# Mutating a minibinder against a Streptomyces protease

The target, nickel-type superoxide dismutase maturation protease: MGEQGRETRAPFGIAEVTGRSMYPTLRHGDQLLVHHGAELRPGDVAVLRHPLQQDLLIVKRLAEHRAGGWWVLGDNPDGEVVDSRAFGPVPDELVLARVRARYRPMLPGRRRTPLYVASWAVSALRPVSTDRSVSRRLRAR

The starting 63-residue minibinder: MNISHDKEEFRKIYETALIAIDFNKYLLNDLGDLFSEEEKEEIRKELKFFQEIADIYREQLAQ

Structure prediction before any mutation:
Amino acid sequence: MGEQGRETRAPFGIAEVTGRSMYPTLRHGDQLLVHHGAELRPGDVAVLRHPLQQDLLIVKRLAEHRAGGWWVLGDNPDGEVVDSRAFGPVPDELVLARVRARYRPMLPGRRRTPLYVASWAVSALRPVSTDRSVSRRLRAR
Amino acid sequence: MNISHDKEEFRKIYETALIAIDFNKYLLNDLGDLFSEEEKEEIRKELKFFQEIADIYREQLAQ
């Protein structure tokens, strides 16, 4: 509960990506601008509690809404992504926030020439795009 | 992962958005002749996105 009203003014948070399940959309170390209470639609990326280990937050793409909740998929094409294909639909109450943007910090050890800083700043902060094709691919055989 | 509401983390994102706003304005205002109308429209969409991020920072961190 927001004790002094500050929590009611904080619909956004920052989450740091670990792992590779959303590669190449998201990379390890990306910082995600997450929007609490945002409307969720198929194709959005969201932060959610793992339905079988609910102290664990994960990030996945919402493919479609089914009985029992959202069917979620990782973006990584290289296999071994643990998502709804393994744990089933995610109840609505476990989907915490929509991912709006990702911030990718500068790589450590890089020379910080004006050209590098400018090129980094243009690409460091990007929207996380809705991918409406994910539900179509799920239904296709 | 955890969800953080730390002002310092928001400030870094805000400052990056301001840099990106300035860069995209420079492209449109000073280098606009280098771009097609379709490319300029894409720059305007990016500018709108960065302005929305900056607004989120102000809205969440200031009264």

The site was largely hydrophobic. The binder's N-terminal loop lay against the target's strands, while its two helices covered a surface running from target Phe12 and Leu33, past Tyr103, to the helix around Ala121 and the loop from Leu125 to Pro127. All structures and binding changes here were computed, not measured.

## Ile3→Met, Lys12→Gln and Ile19→Met

In the starting binder, Ile3 sat against target Gly13, Val34, His36 and Leu57, Lys12 grazed target Gln31, and Ile19 met target Ala121. Predicted binding was weaker for this mutant. Met3 lay along target Gly13 to Ala15, Gln12 brushed target Tyr103, and Met19 found no lasting partner. New hydrogen bonds at the binder's N-terminus apparently could not offset the lost isoleucine packing.

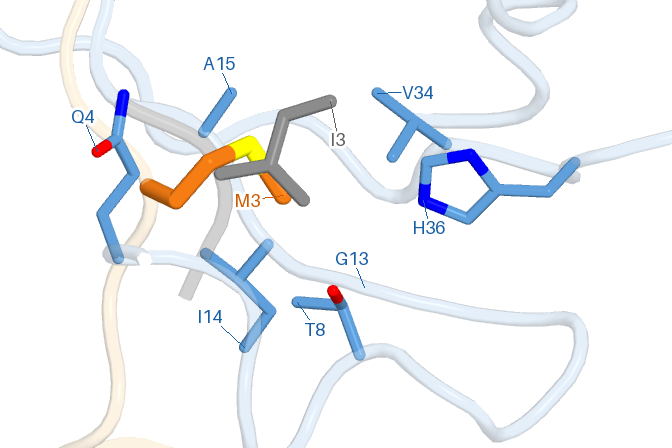
Ile3→Met near target Gly13, Ile14 and Val34, with the old side chain gray, the new one orange and target residues blue. Dashes in these pictures mark polar contacts in a single prediction; the text counts only contacts that most of the models share.

## Ser4→Ala and Gln60→Glu

Binder Ser4 shared a backbone hydrogen bond with target Ile14, while Gln60, in helix 2, touched target Ala10 and bonded to the target Phe12 backbone. The predicted loss was large. No reliable pose emerged, leaving the cause unclear.

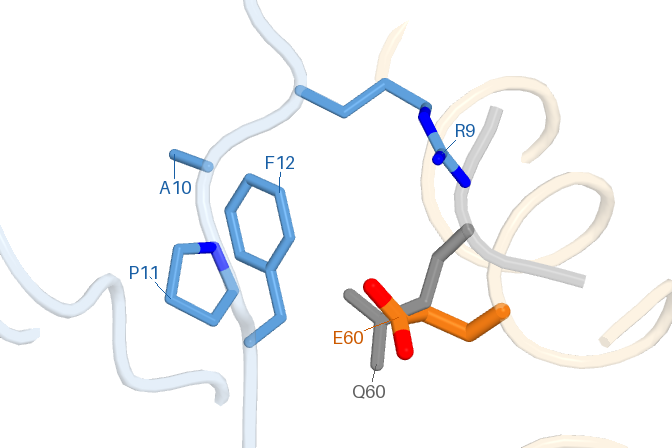
Gln60→Glu beside target Ala10, Pro11 and Phe12.

## Ala17→Val and Gln60→Arg

Ala17, in binder helix 1, only skimmed target Leu125, and Gln60 held target Phe12. The modelled interaction got weaker. Val17 reached Leu125, but binder Ile13 lost it, and Arg60 gave up both packing and hydrogen bonding with Phe12, a plausible cost.

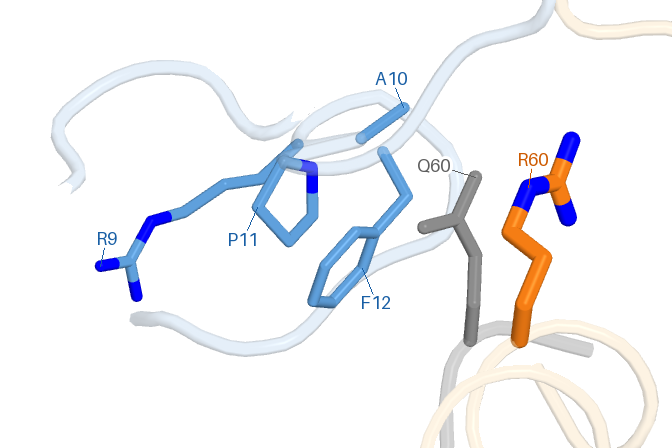
Gln60→Arg with target Arg9 to Phe12.

## Asn2→Lys, Phe50→Ala and Gln60→Glu

Binder Asn2 lightly touched the target strands, Phe50 rested on target Leu125, and Gln60 bonded to target Phe12. Predicted affinity decreased. Lys2 remained peripheral, Ala50 and binder Ile13 both lost Leu125, and Glu60 packed without the hydrogen bond, probably because glutamate lacks glutamine's amide donor.

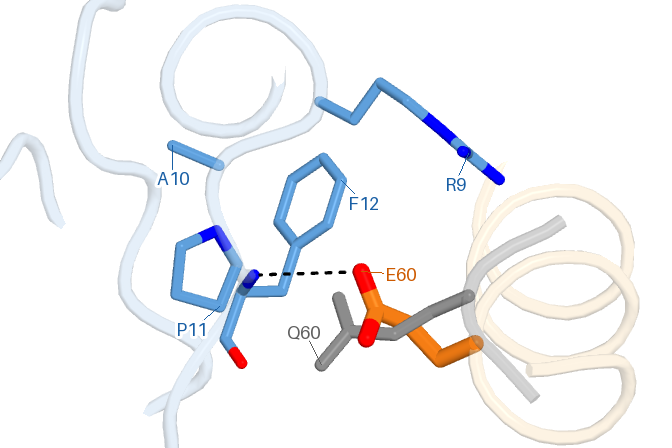
Gln60→Glu alongside target Arg9 to Phe12.

## Ile3→Tyr, Phe49→Met and Ile56→Asn

Binder Ile3 lay on the target strands, Ile56 on target Phe12, and Phe49 among target Ala101, Leu125, Arg126 and Pro127. This mutant was far inferior by the score. It could not be placed with confidence; disturbing three hydrophobic contacts together may have been too much.

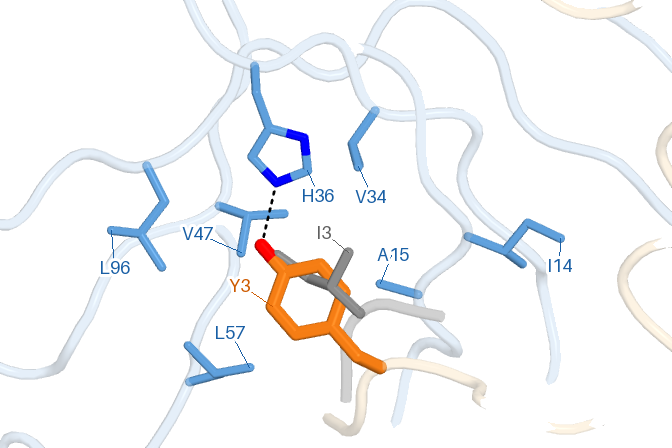
Ile3→Tyr among target Val34, His36 and Leu57.

## Ile3→Leu, Glu46→Asn and Phe49→Tyr

These mutations altered the same Ile3 and Phe49 contacts, along with binder Glu46, which formed a salt bridge with target Arg126. Predicted binding was much weaker. Without a dependable structure, the missing charge and altered side-chain shapes were only possible causes.

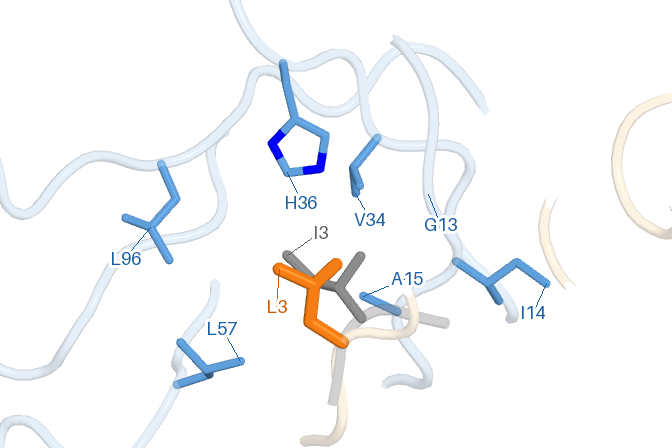
Ile3→Leu near target Gly13, Val34, His36 and Leu57.

## Glu46→Asp, Ile53→Arg and Ile56→Leu

Along binder helix 2, Glu46, Ile53 and Ile56 met target Arg126, Leu125 and Phe12, respectively. Predicted affinity fell sharply. The pose was uncertain, though putting a charged arginine on a hydrophobic face was a likely liability.

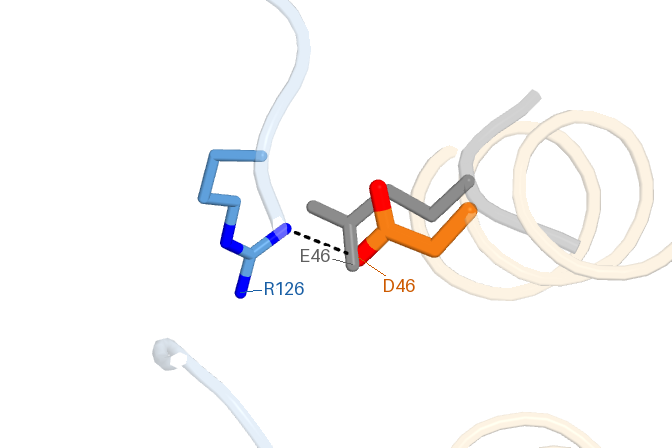
Glu46→Asp beside target Arg126.

## Ile19→Gln, Glu38→Ala and Glu46→Asp

Binder Ile19 touched target Ala121, Glu38 had no regular target partner, and Glu46 paired with target Arg126. The result was a predicted gain, making this the best design so far. Asp46 kept the bridge, Gln19 and Ala38 made no persistent contact, and binder Thr16 picked up target Leu125. The shorter acid may have suited the bridge, but its effect was not isolated.

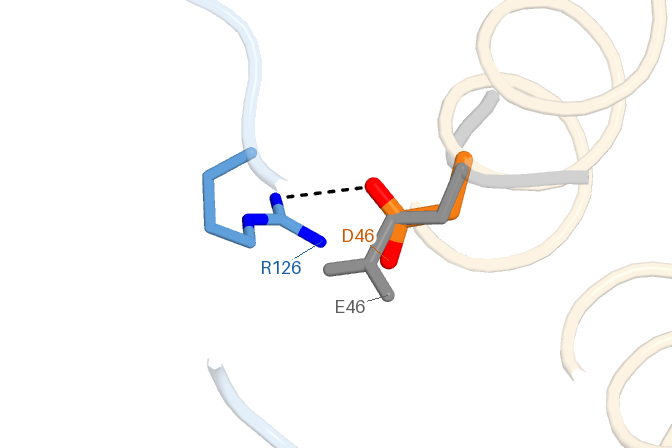
Glu46→Asp with target Arg126.

## Asp46→Glu, Phe50→Ala and Gln60→Glu

In that new binder, Asp46 paired with target Arg126, Phe50 covered target Leu125, and Gln60 bonded to target Phe12. The modelled interaction became much weaker. The salt bridge survived, but Ala50 and binder Thr16 lost Leu125, and Glu60 lacked the hydrogen bond. Those losses offered the likeliest explanation.

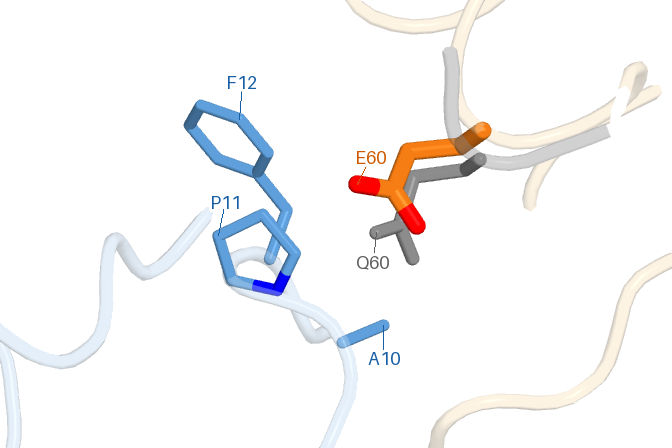
Gln60→Glu near target Ala10, Pro11 and Phe12.

## Met1→Tyr, Ser4→Trp and His5→Met

In the binder's loop, Met1 contacted target Glu16, Val47, Leu57 and Val59, Ser4 bonded to target Ile14, and His5 touched target Ala10. A large predicted loss followed. No trustworthy pose remained, perhaps because two bulky aromatics kept the loop from settling against the strands.

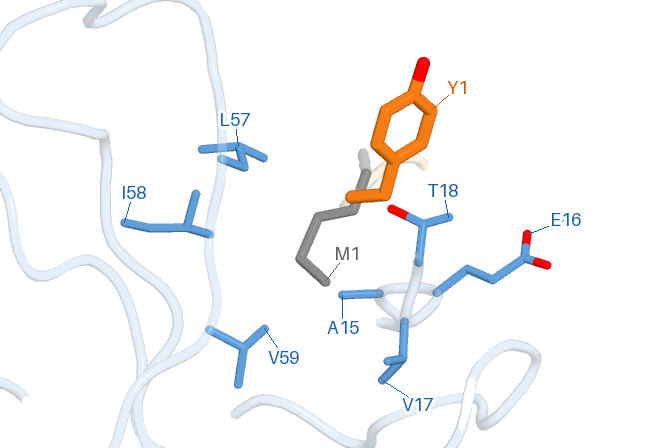
Met1→Tyr beside target Glu16, Leu57 and Val59.

## Lys12→Ala, Gln19→Ile and Asn24→Leu

None of these three residues in binder helix 1 consistently touched the target. Predicted affinity increased, and all three mutations were carried forward. The restored Ile19 packed against target Val117, Ala118 and Ala121, Leu24 reached target Val122, and Ala12 grazed target Tyr103. Binder Thr16 traded target Leu125 for Trp120, Ala121 and a hydrogen bond to Tyr103. Nonpolar side chains probably matched the target's hydrophobic helix better in this combination, although Ile19 had earlier been removed in a mutant that also gained.

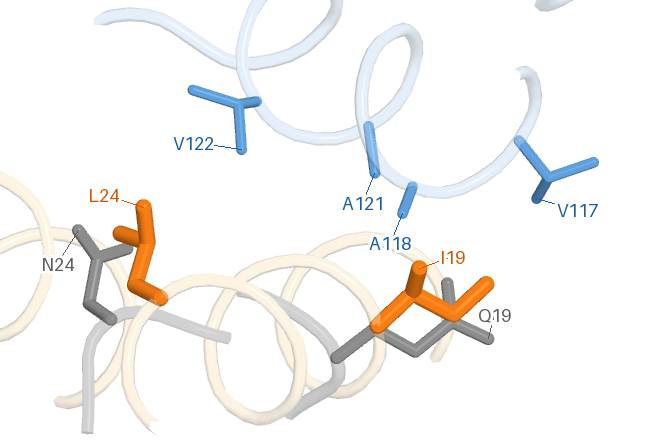
Gln19→Ile and Asn24→Leu with target Val117, Ala118, Ala121 and Val122.

## Met1→Tyr, Ile19→Leu and Asp46→Ala

Binder Met1 lay on the target strands, Ile19 on the target helix, and Asp46 against target Arg126. Predicted binding weakened greatly. Tyr1 still packed on the strands, but Leu19 made only glancing contact and Ala46 lost the salt bridge. Binder Ile3 also lost target Val34, and Gln60 its hydrogen bond, so the cost was probably shared.

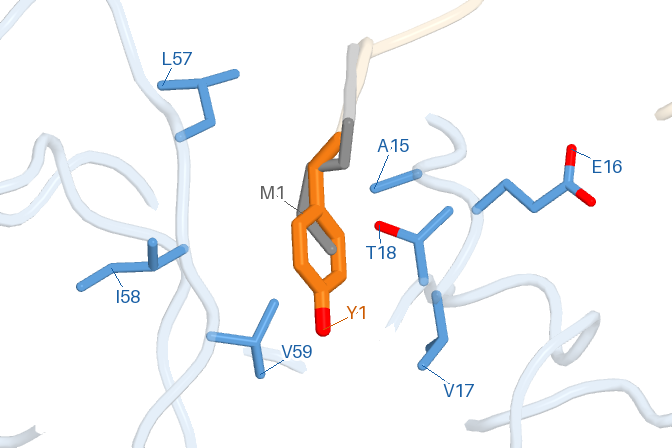
Met1→Tyr among target Glu16, Val17 and Leu57 to Val59.

## Asn2→Ile and Phe49→Val

Binder Asn2 skirted the target strands, whereas Phe49 spanned target Ala101 and Leu125 to Pro127. By the score, the mutant was far inferior. Ile2 stayed marginal, Val49 retained only Pro127, and binder Thr16 lost its bond to target Tyr103. Valine seemed too small to replace the ring.

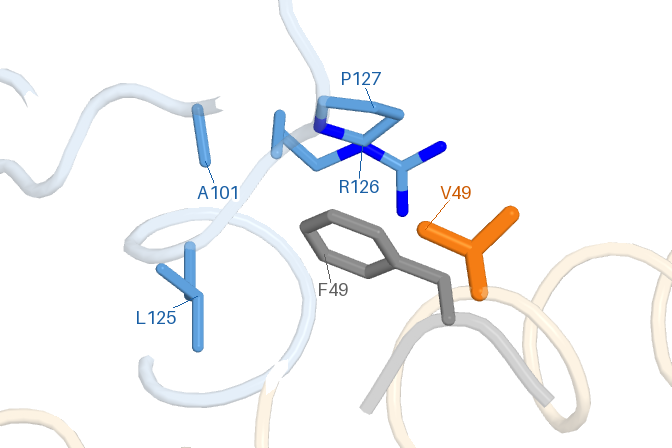
Phe49→Val with target Ala101, Leu125, Arg126 and Pro127.

## Ile3→Asn and Phe23→Ile

Binder Ile3 occupied the patch around target Val34, and Phe23 lay across target Leu115, Ala118 and Val122. Predicted affinity decreased steeply. No convincing pose was found, but a polar residue at position 3 and a smaller one at 23 could each have reduced hydrophobic packing.

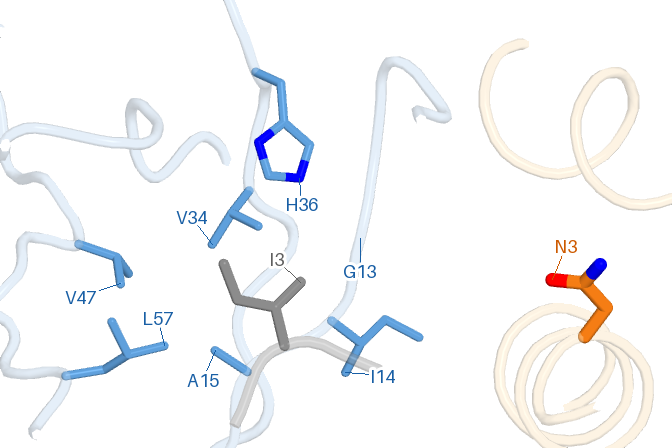
Ile3→Asn, with the mutant overlaid on the earlier design's pose, near target Val34, His36 and Leu57.

## Ile3→His, His5→Ser and Ile56→Leu

Binder Ile3 held that same patch, His5 lightly brushed the region around target Phe12, and Ile56 contacted target Phe12 and Leu33. The predicted loss was large. His3 and Ser5 had no stable partners, binder Met1 lost target Val47 and Val59, and Ser4 lost its backbone bond. Leu56 kept only Phe12. The pattern suggested that Ile3 had helped pin down the whole loop.

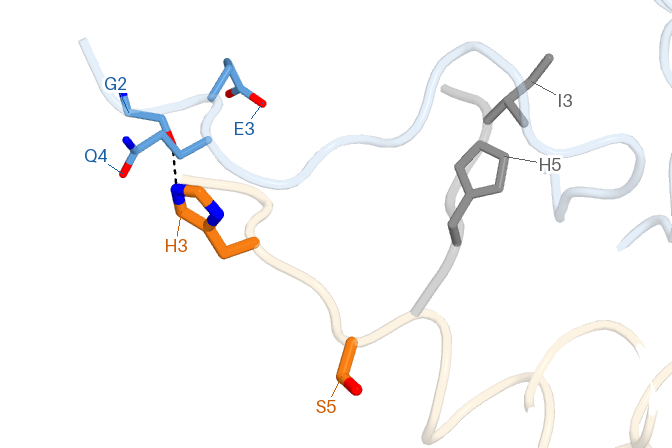
Ile3→His and His5→Ser, with the old binder overlaid on the new pose, near target Gly2, Glu3 and Gln4.

## Ser4→Ala and Phe50→Ala

Binder Ser4 bonded to target Ile14, and Phe50 now covered target Val122 and Leu125. The modelled interaction got much weaker. Ala4 preserved the backbone bond, whereas Ala50 lost both partners. Binder Ile13 also lost Leu125, and Thr16 its bond to target Tyr103. This pointed toward the missing ring, without excluding a role for the serine hydroxyl.

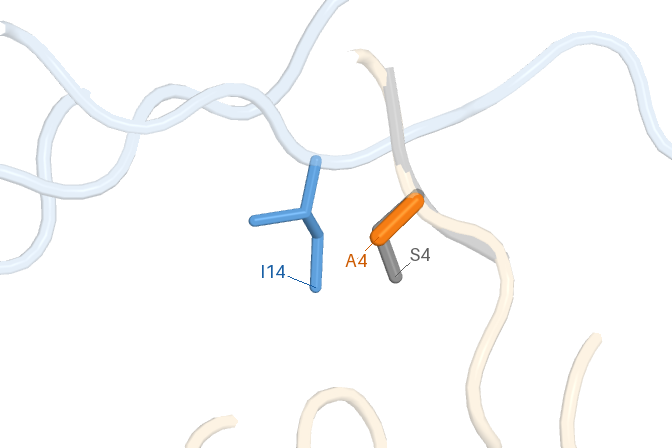
Ser4→Ala beside target Ile14.

## Lys7→Leu and Glu9→Ala

Early in binder helix 1, Lys7 made no sustained target contact, and Glu9 just reached target Ile14 and Gln31. Predicted binding was stronger, and both mutations were kept. Ala9 settled against Ile14 and binder Ala12 against target Tyr103, although binder Ile53 lost target Leu125. A small nonpolar side chain may have fitted Ile14 better than an acid. Leu7 had no steady contact to explain any contribution.

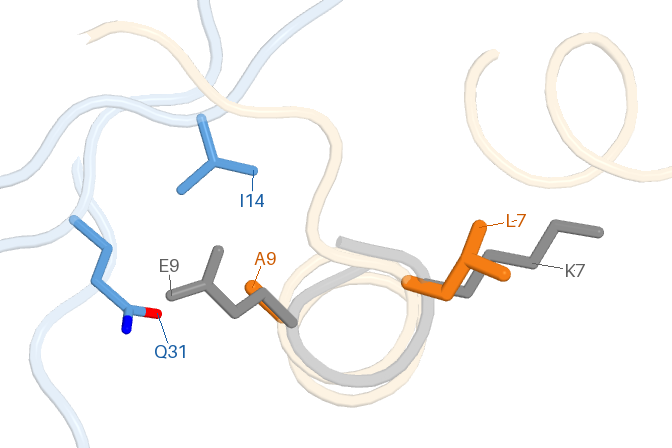
Glu9→Ala and Lys7→Leu with target Ile14 and Gln31.

## The resulting design and what the target wants

That last mutant was the best overall, with much stronger predicted binding than the start. It carried Lys7→Leu, Glu9→Ala, Lys12→Ala, Asn24→Leu, Glu38→Ala and Glu46→Asp.

Its sequence: MNISHDLEAFRAIYETALIAIDFLKYLLNDLGDLFSEAEKEEIRKDLKFFQEIADIYREQLAQ

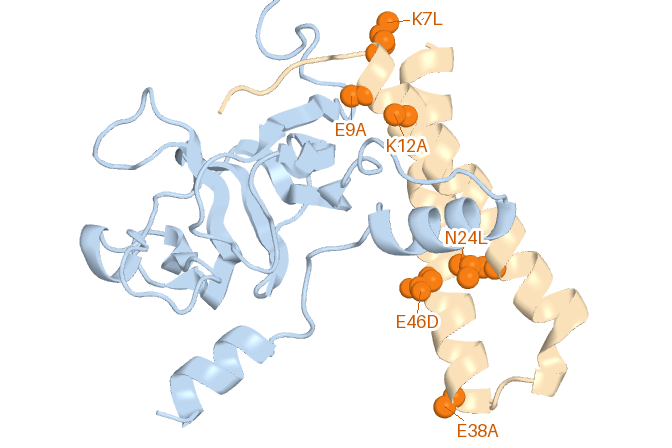
The final complex, with the target pale blue, the binder pale orange and side chains that differ from the start as orange spheres.

Mutations always came in groups, so preferences at single positions are inferences. In the binder's loop, the predictions favored Met1 and Ile3 against the hydrophobic strands, with Ser4 bonded to target Ile14. In helix 1, they favored alanines at 9 and 12 facing target Ile14 and Tyr103, and nonpolar Ile19, Phe23 and Leu24 against the target helix. Binder Phe10, Ile13 and Thr16 also carried the interface but were never varied.

In helix 2, they favored an acid at 46 for target Arg126, aromatic Phe49 and Phe50 around target Leu125, hydrophobic Ile53 and Ile56 near target Leu33, and the Gln60 amide for the target Phe12 backbone. They disfavored combinations that replaced Ile3 or Gln60, put bulky aromatics in the loop, shrank the interface phenylalanines or removed the charge at 46.